Designing a minibinder for an Aliidongia DUF2147 protein

A tryptophan stands on a greasy loop of the target, a DUF2147 domain-containing protein from Aliidongia. Nearby strands offer a tyrosine and a lysine, with acidic residues to one side. The binder has 64 residues and meets this site with two helices and the loop between them. Every structure and binding effect described here comes from a computer model, and none is measured.

Target sequence: MILGLALAMGAGVFLPSMPARAAGDDITGWWFDQTKRAGILIEPCGQHLCGKVAWLREPLNPDGKPKVDANNPDAKLKTRPICQLPMIGGFNKTGQGEWEDGWIYNPEDGDTYKSRMVLQDDGTLKVRGFIGVPWLGKSQVWTRPPTTLTECTPA

Starting binder: MFTEEEMKRLLEVEKKMKELIELANPNNDHISLKGLTPEQKKQLRKYHKEFLKLYKKYKEYIAQ

The two are predicted to dock like this:
């Protein structure tokens, strides 16, 4: 049993997640995407926030090979692994719980969209992808995993 | 200056872009253009360029 488990339980059980005001709006760390099939690790990148696919519920295709970025429009990138794929980036903090000016890459269609993120009152992260202006788009809700995930290793 | 014709066109282009975004993925879960044909994607890119031009002009007009 790892010493970190007791710390995680202590932080989660007796002290609720730090009050939103005190812990602020730190959105770094692990997030499940809306389908919970991918874990996104958000980290600082210079003056911005960036995020990568760092965990996959099903890292292999049915044929046993690692999932790759097969729909990427650049032929040289079609074989790169989904594991550790840069998925979001360029975000600037523009207010309390608000991050704008970012991009989000969707490997399902090979397209990149403008993006903004809003940390909601319930601790979830609303991630919006859009074309042009924010209201010409769609949102998904990312959630904190119940336990820290283990980063995948590209094959 | 921002004319009545320009405002009408801005709203029309916005509506057409929204229709294509909904057609592309009618589920309300994430943006994806996967459901559009290549011709529809080209049409959306054309509307997008026109929208940005008109919207920038509109924003400059209301900031005076």
């Amino acid at each position: 049993m790892i010493l970190g488990l007791a710390l995680a339980m202590g932080a989660g059980v007796f002290l609720p997640s730090m009050p939103a005001r005190a812990a602020g709006d730190d959105i770094t760390g692990w997030w499940f995407d809306q389908t919970k099939r991918a874990g996104i690790l958000i980290e600082p990148c210079g003056q911005h926030l960036c995020g990568k696919v760092a965990w996959l519920r099903e890292p292999l295709n049915p044929d046993g090979k690692p999932k790759v970025d097969a729909n990427n429009p650049d032929a040289k990138l079609k074989t790169r692994p989904i594991c550790q794929l840069p998925m979001i980036g360029g975000f600037n903090k523009t207010g309390q719980g608000e991050w704008e000016d970012g991009w989000i890459y969707n490997p399902e269609d090979g397209d990149t969209y403008k993006s903004r993120m809003v940390l909601q009152d319930d601790g979830t992260l609303k991630v919006r992808g859009f074309i042009g202006v924010p209201w010409l788009g769609k949102s998904q809700v990312w959630t904190r995993p119940p336990t820290t995930l283990t980063e995948c290793t590209p094959a | 200056m921002f004319t009545e014709e320009e405002m009408k066109r801005l709203l029309e282009v916005e509506k057409k872009m929204k229709e294509l975004i909904e057609l592309a993925n009618p589920n309300n879960d994430h943006i994806s253009l996967k459901g559009l044909t290549p011709e529809q994607k080209k049409q959306l890119r054309k509307y997008h360029k026109e929208f940005l031009k008109l919207y920038k002009k509109y924003k400059e007009y209301i900031a005076q």

At the start, E14, M17, I21 and E22 on the binder's first helix face target I131, W135, L136 and K138. The binder's loop lies against target N106, D109 and Y113, and its second helix covers the target stretch from I131 to L136. Each trial edits the template, meaning the best binder so far. Residues numbered above 100 always belong to the target.

Trial 1. Problem: Does H48N reduce predicted binding to the target? Solution: No, it increases it greatly. Histidine and asparagine at this second-helix position both rest on target I131. With the edit, binder L52 also reaches target G132, while binder I21 leaves K138. The smaller side chain may let the helix settle closer to the target's loop. H48N enters the template.

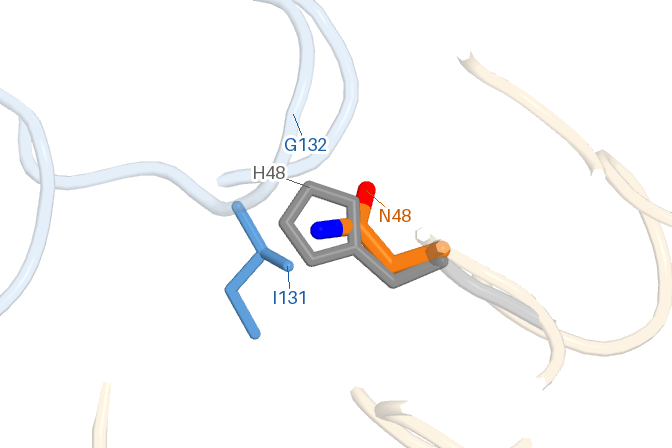
H48N beside target I131 and G132, with the old side chain gray, the new one orange and the target's residues blue. The close-ups each come from a single predicted structure, whose polar contacts are dashed; the text counts only contacts that most of the models share.

Trial 2. Problem: How would you describe the predicted impact of E22R with Y55A? Solution: Strongly negative, most likely. No reliable bound arrangement emerges. In the template, E22 forms a salt bridge with target K138, and Y55 on the second helix covers V133 and W135. Arginine would put like charges together and alanine would uncover a greasy patch, so either edit could be responsible.

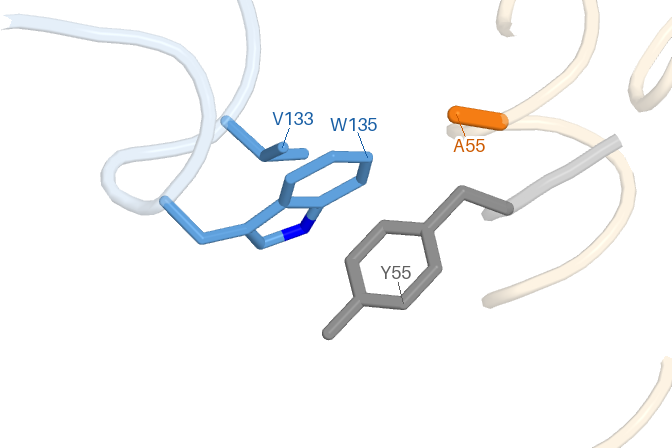
Y55A near target V133 and W135.

Trial 3. Problem: Do the loop edits D29E and L33W cost anything in modelled binding? Solution: Yes, a great deal. D29 only grazes the target, whereas E29 forms a salt bridge with target R37. W33 keeps leucine's contacts with D109, Y113 and I131 and extends to G137 and K138. However, binder I21 and I31 both lose target I131, suggesting that the bulky ring crowds its neighbours.

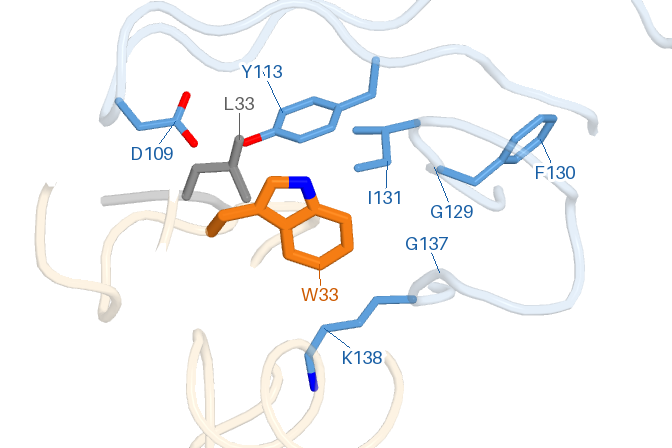
L33W among target D109, Y113, I131 and K138.

Trial 4. Problem: How should the variant with E14M and N25D rank against the template in predicted binding? Solution: Far below it. The model cannot place this binder with confidence. Methionine lacks the carboxylate with which E14 hydrogen-bonds to target W135. N25 bonds to K138 through backbone, which aspartate could in principle preserve, though it adds a charge to the loop. The two effects cannot be separated.

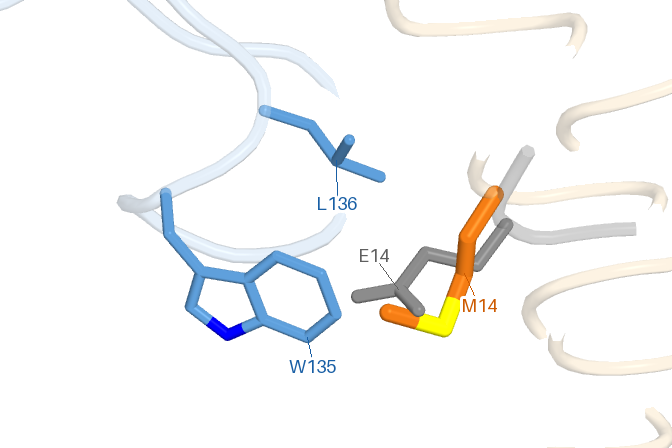
E14M near target W135 and L136.

Trial 5. Problem: Do E14D and M17R give better predicted affinity than the template has? Solution: No, much poorer, and the binder's position becomes uncertain. Both edits lie on the first helix. Aspartate shortens the side chain that reaches target W135, while arginine brings a charge to where M17 lies against L136. Burying a charge beside leucine is plausibly costly, but this pair does not isolate it.

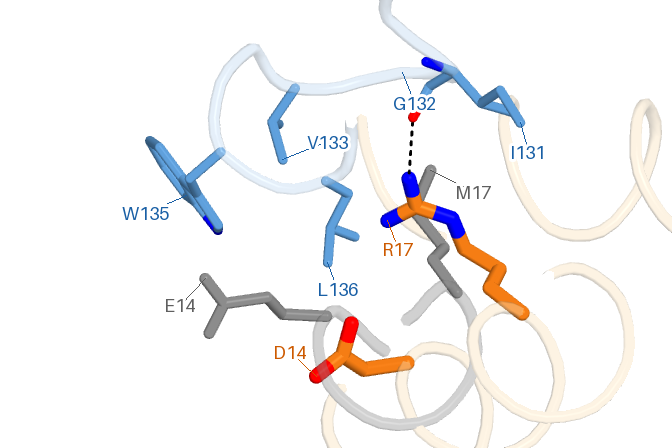
M17R and E14D facing target I131, V133, W135 and L136.

Trial 6. Problem: Do K34R and Y55P reduce predicted binding? Solution: Yes, sharply, leaving no dependable model of the complex. Binder K34, in the loop, only brushes target E108 and D109, and arginine keeps its charge. Proline removes the ring that covers V133 and W135 and tends to break helices. That makes Y55P the likelier cause, though it is not tested alone.

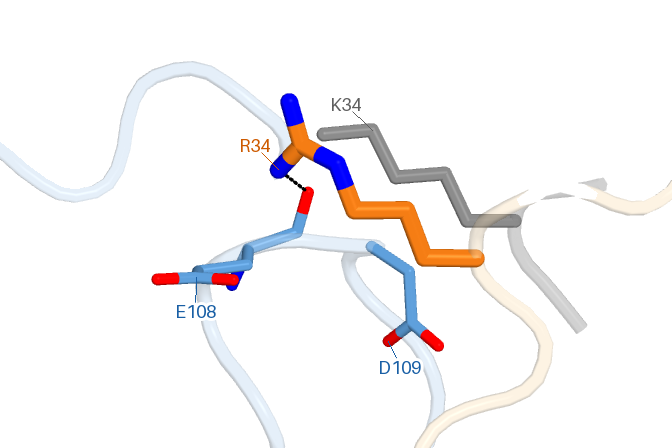
K34R near target E108 and D109.

Trial 7. Problem: What is the predicted impact of N25S with H30G? Solution: Positive, most likely. H30 makes only glancing contact, but G30 forms a backbone-to-backbone hydrogen bond with target S139. S25 retains asparagine's backbone bond to K138 and also nestles against that lysine, while binder N28 gains a backbone bond to target Q34. Smaller residues may let the loop approach the target's strand. Both edits join the template.

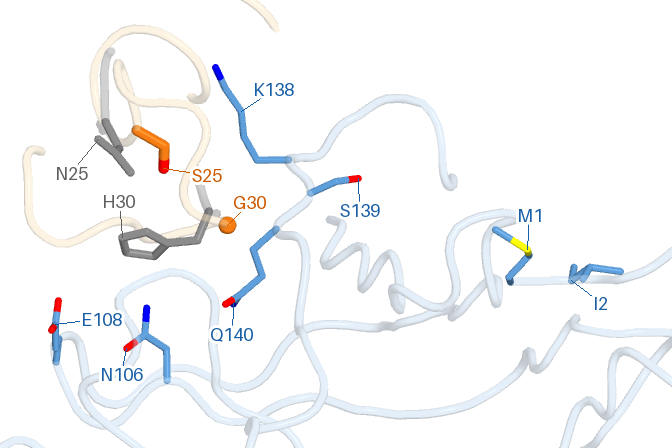
H30G and N25S near target K138, S139 and Q140.

Trial 8. Problem: Does N28L cost anything in modelled binding? Solution: Yes, some binding is lost. This loop position keeps its backbone hydrogen bond to target Q34, so the contacts do not explain the drop. Asparagine may simply suit the loop's shape or its polar surroundings better than leucine does.

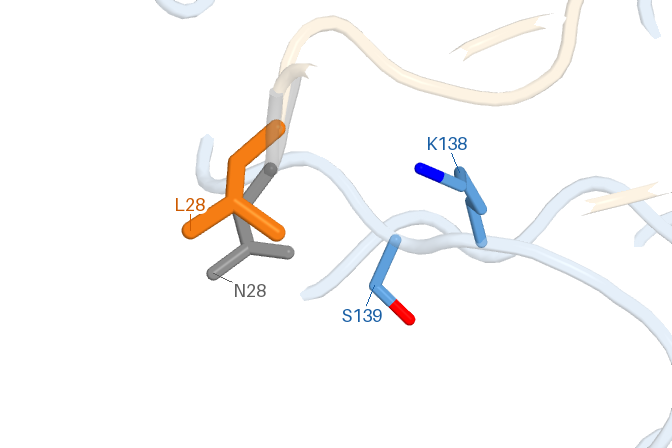
N28L near target K138 and S139.

Trial 9. Problem: Where should E14D with N27D rank in predicted binding? Solution: Far below the template. D14 still hydrogen-bonds to target W135, binder F51 gains contact with that ring, and loop position 27 remains at the fringe of K138. Yet S25 stops resting on K138, and G30 loses its bond to S139. The loop appears to loosen, though either edit could be the cause.

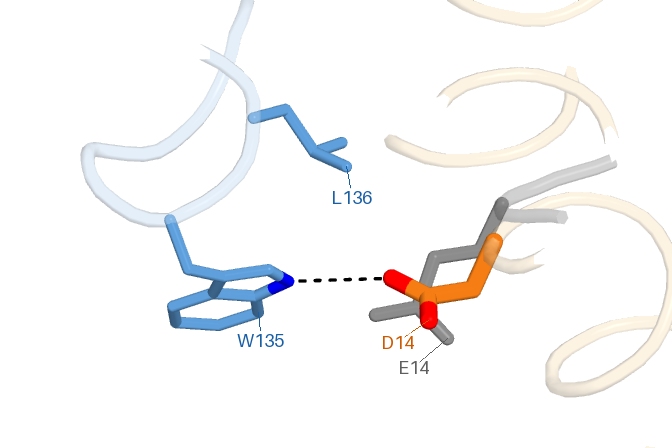
E14D beside target W135 and L136.

Trial 10. Problem: Do D29Y and L33H improve predicted affinity? Solution: No, it is much poorer. Y29 goes from aspartate's marginal contact to lying against target A38, M87, N106 and P107. H33 gains a hydrogen bond to D111 but gives up leucine's contact with I131. Binder I21 also loses I131, and the backbone bonds of binder S25 and N28 disappear. The new contacts seem to come at the price of the original fit.

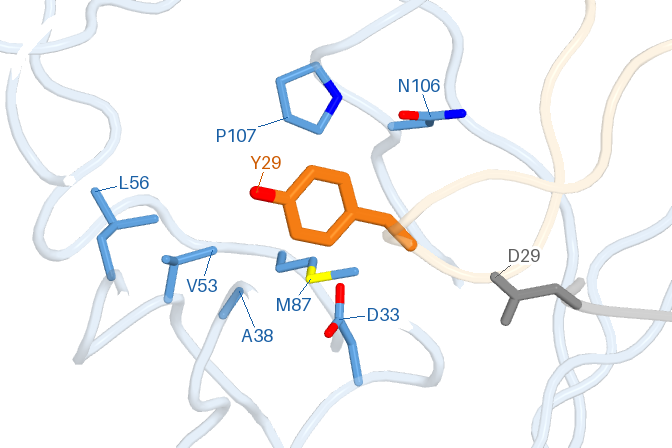
D29Y near target A38, M87, N106 and P107, with the old binder laid onto the new pose.

Trial 11. Problem: Do E14Y and K18D reduce predicted binding? Solution: Yes, severely. On the first helix, Y14 lies against target W135 and L136 but lacks glutamate's hydrogen bond to W135. D18 hardly reaches L136, which the long lysine covered. Either loss could matter, and a new backbone bond from binder D29 to target Q140 does not compensate.

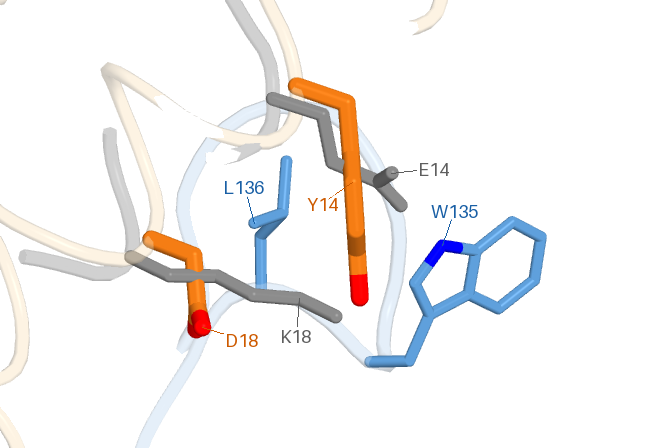
E14Y and K18D beside target W135 and L136.

Trial 12. Problem: How would you describe the predicted impact of E22M with K41Q? Solution: Strongly negative, most likely. Methionine gives up the salt bridge to target K138 and finds no lasting contact in its place. Position 41, on the second helix, only skirts D111 before and after. The lost bridge is the clearer explanation, although removing a positive charge near D111 may contribute.

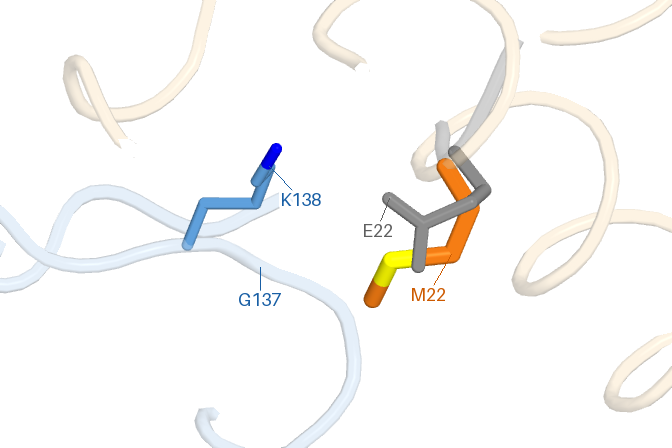
E22M near target G137 and K138.

Trial 13. Problem: Do N28Y and G30Y cost anything in modelled binding? Solution: Yes, binding weakens. Y28 loses the backbone bond to target Q34 and only grazes K138. Y30 trades glycine's bond with S139 for contact with Q140, and binder S25 slips off K138. The two rings probably hold the loop away from its backbone partners.

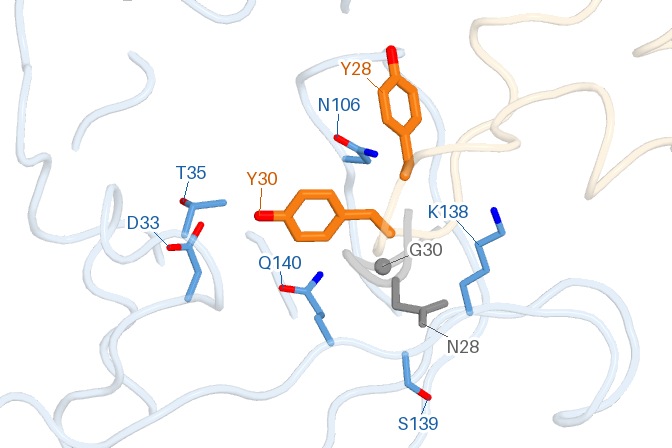
G30Y and N28Y near target K138, S139 and Q140.

Trial 14. Problem: How should S25Y with N27Y rank in predicted binding? Solution: Far below the template. Y25 still leans on target K138 but loses serine's backbone bond, and Y27 gives up asparagine's faint contact there. The E22 salt bridge goes too, along with the backbone bonds of binder N28 and G30. Added bulk seems to disturb this whole stretch of loop.

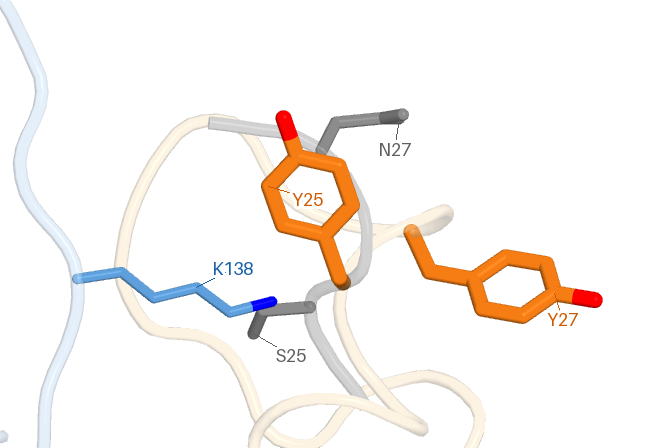
S25Y and N27Y near target K138.

Trial 15. Problem: Does I31Q give better predicted affinity than the template has? Solution: No, far poorer. In the loop, I31 fits against target Y113, G129, F130 and I131. Glutamine keeps the backbone bond to N106 and adds a bond to the backbone of K138, but loses F130 and I131. Binder L33 loses I131 as well. A polar amide appears to be a poor substitute in this largely nonpolar hollow.

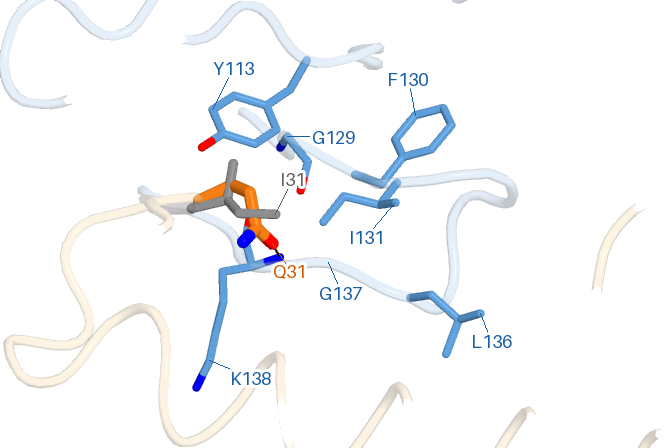
I31Q among target Y113, G129, F130, I131 and K138.

Trial 16. Problem: Do S25N and D29N reduce predicted binding? Solution: Yes, they reduce it. Restoring asparagine at 25 keeps the backbone bond to target K138 but loses serine's snug contact with it. N29, like aspartate, stays peripheral, and binder G30 loses its bond to S139. This fits a preference for serine at 25, though the lost charge at 29 may also count.

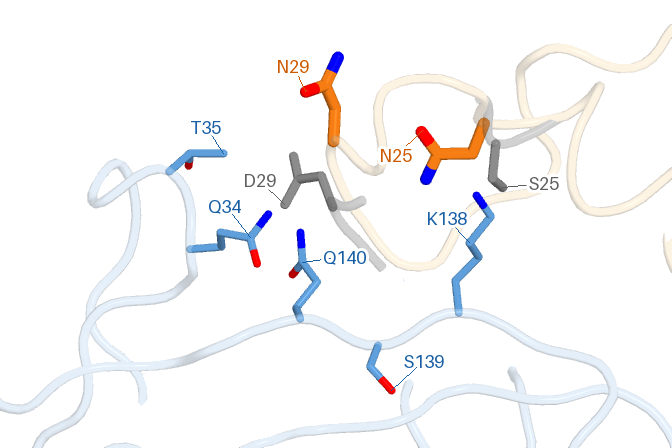
D29N and S25N near target Q34, K138, S139 and Q140.

Trial 17. Problem: What is the predicted impact of L20Y with A24G? Solution: Positive, most likely. Neither first-helix position has a persistent target contact before or after. Binder S25 even loses its backbone bond to K138, and L33 loses I131, so the contacts do not explain the gain. The pair may act through the binder's own shape. Both edits pass into the template.

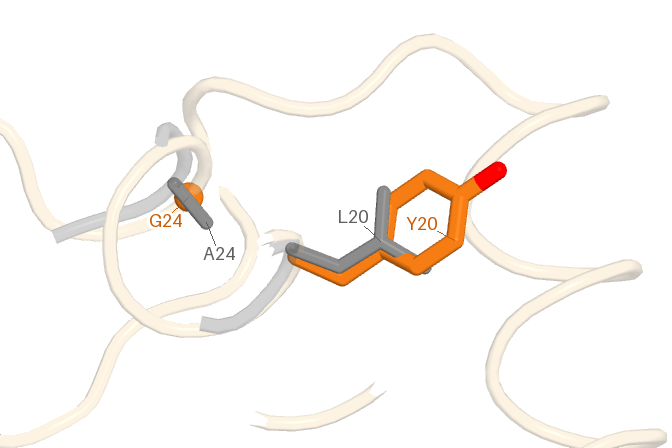
L20Y and A24G, with no target residue close enough to be drawn.

Trial 18. Problem: Do E22G and I31F cost anything in modelled binding? Solution: Yes, heavily. F31 keeps isoleucine's contacts and adds target G137 and K138, while binder S25 and L33 recover their lost contacts. G22, however, cannot form the salt bridge to K138. That loss echoes the other edits at 22, but glycine could also weaken the helix, and phenylalanine may be too large.

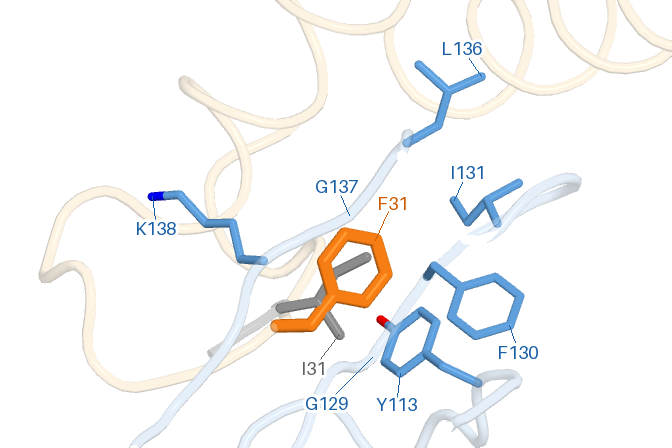
I31F among target Y113, F130, I131, G137 and K138.

Trial 19. Problem: Where should E14D alone rank in predicted binding? Solution: Below the template. Aspartate keeps the hydrogen bond to target W135 but lacks the contact that glutamate makes with L136 in this template. Binder F51 gains W135, while binder K41 loses a salt bridge it now has with D111. The shorter side chain may satisfy the tryptophan only by shifting the binder.

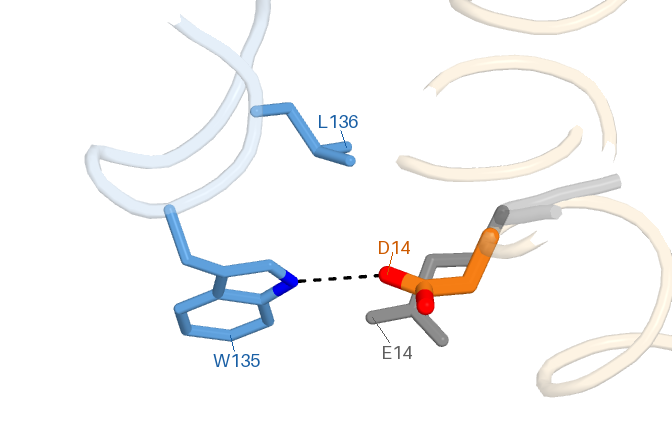
E14D next to target W135 and L136.

The best design overall is the template from trial 17, carrying L20Y, A24G, N25S, H30G and H48N. Its modelled interface is confident, and it is predicted to bind far better than the starting binder.

Final binder: MFTEEEMKRLLEVEKKMKEYIELGSPNNDGISLKGLTPEQKKQLRKYNKEFLKLYKKYKEYIAQ

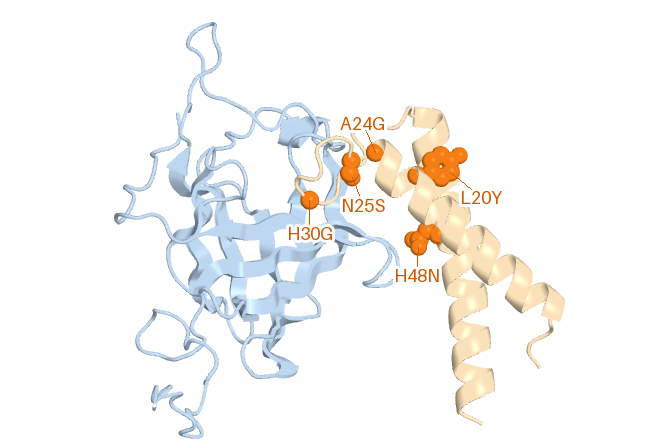
The final complex, with the target pale blue, the binder pale orange and the side chains that differ from the start as orange spheres.

The predictions favor a nonpolar cover for the target's loop from I131 to L136, supplied by binder M17, I21, L44, F51, L52 and Y55 and the long side chain of K18. Beside target I131, they prefer asparagine to histidine at binder position 48. In the binder's loop, they favor isoleucine at 31 for the hollow by Y113 and F130, and leucine at 33 against Y113, with backbone bonds to N106, D109 and Y113.

Around this core, the predictions favor glutamate at 14 for target W135, glutamate at 22 for K138, and asparagine at 28. Binder S32 and K41 meet the acidic D109 and D111. Serine at 25 with glycine at 30, and tyrosine at 20 with glycine at 24, are supported only as pairs.

The predictions argue against shortening E14, making position 31 polar, or putting leucine at 28. Paired edits also warn against removing the charge at 22 or the ring at 55, placing a charge at 17, and crowding the binder's loop with aromatic side chains, even when these add contacts.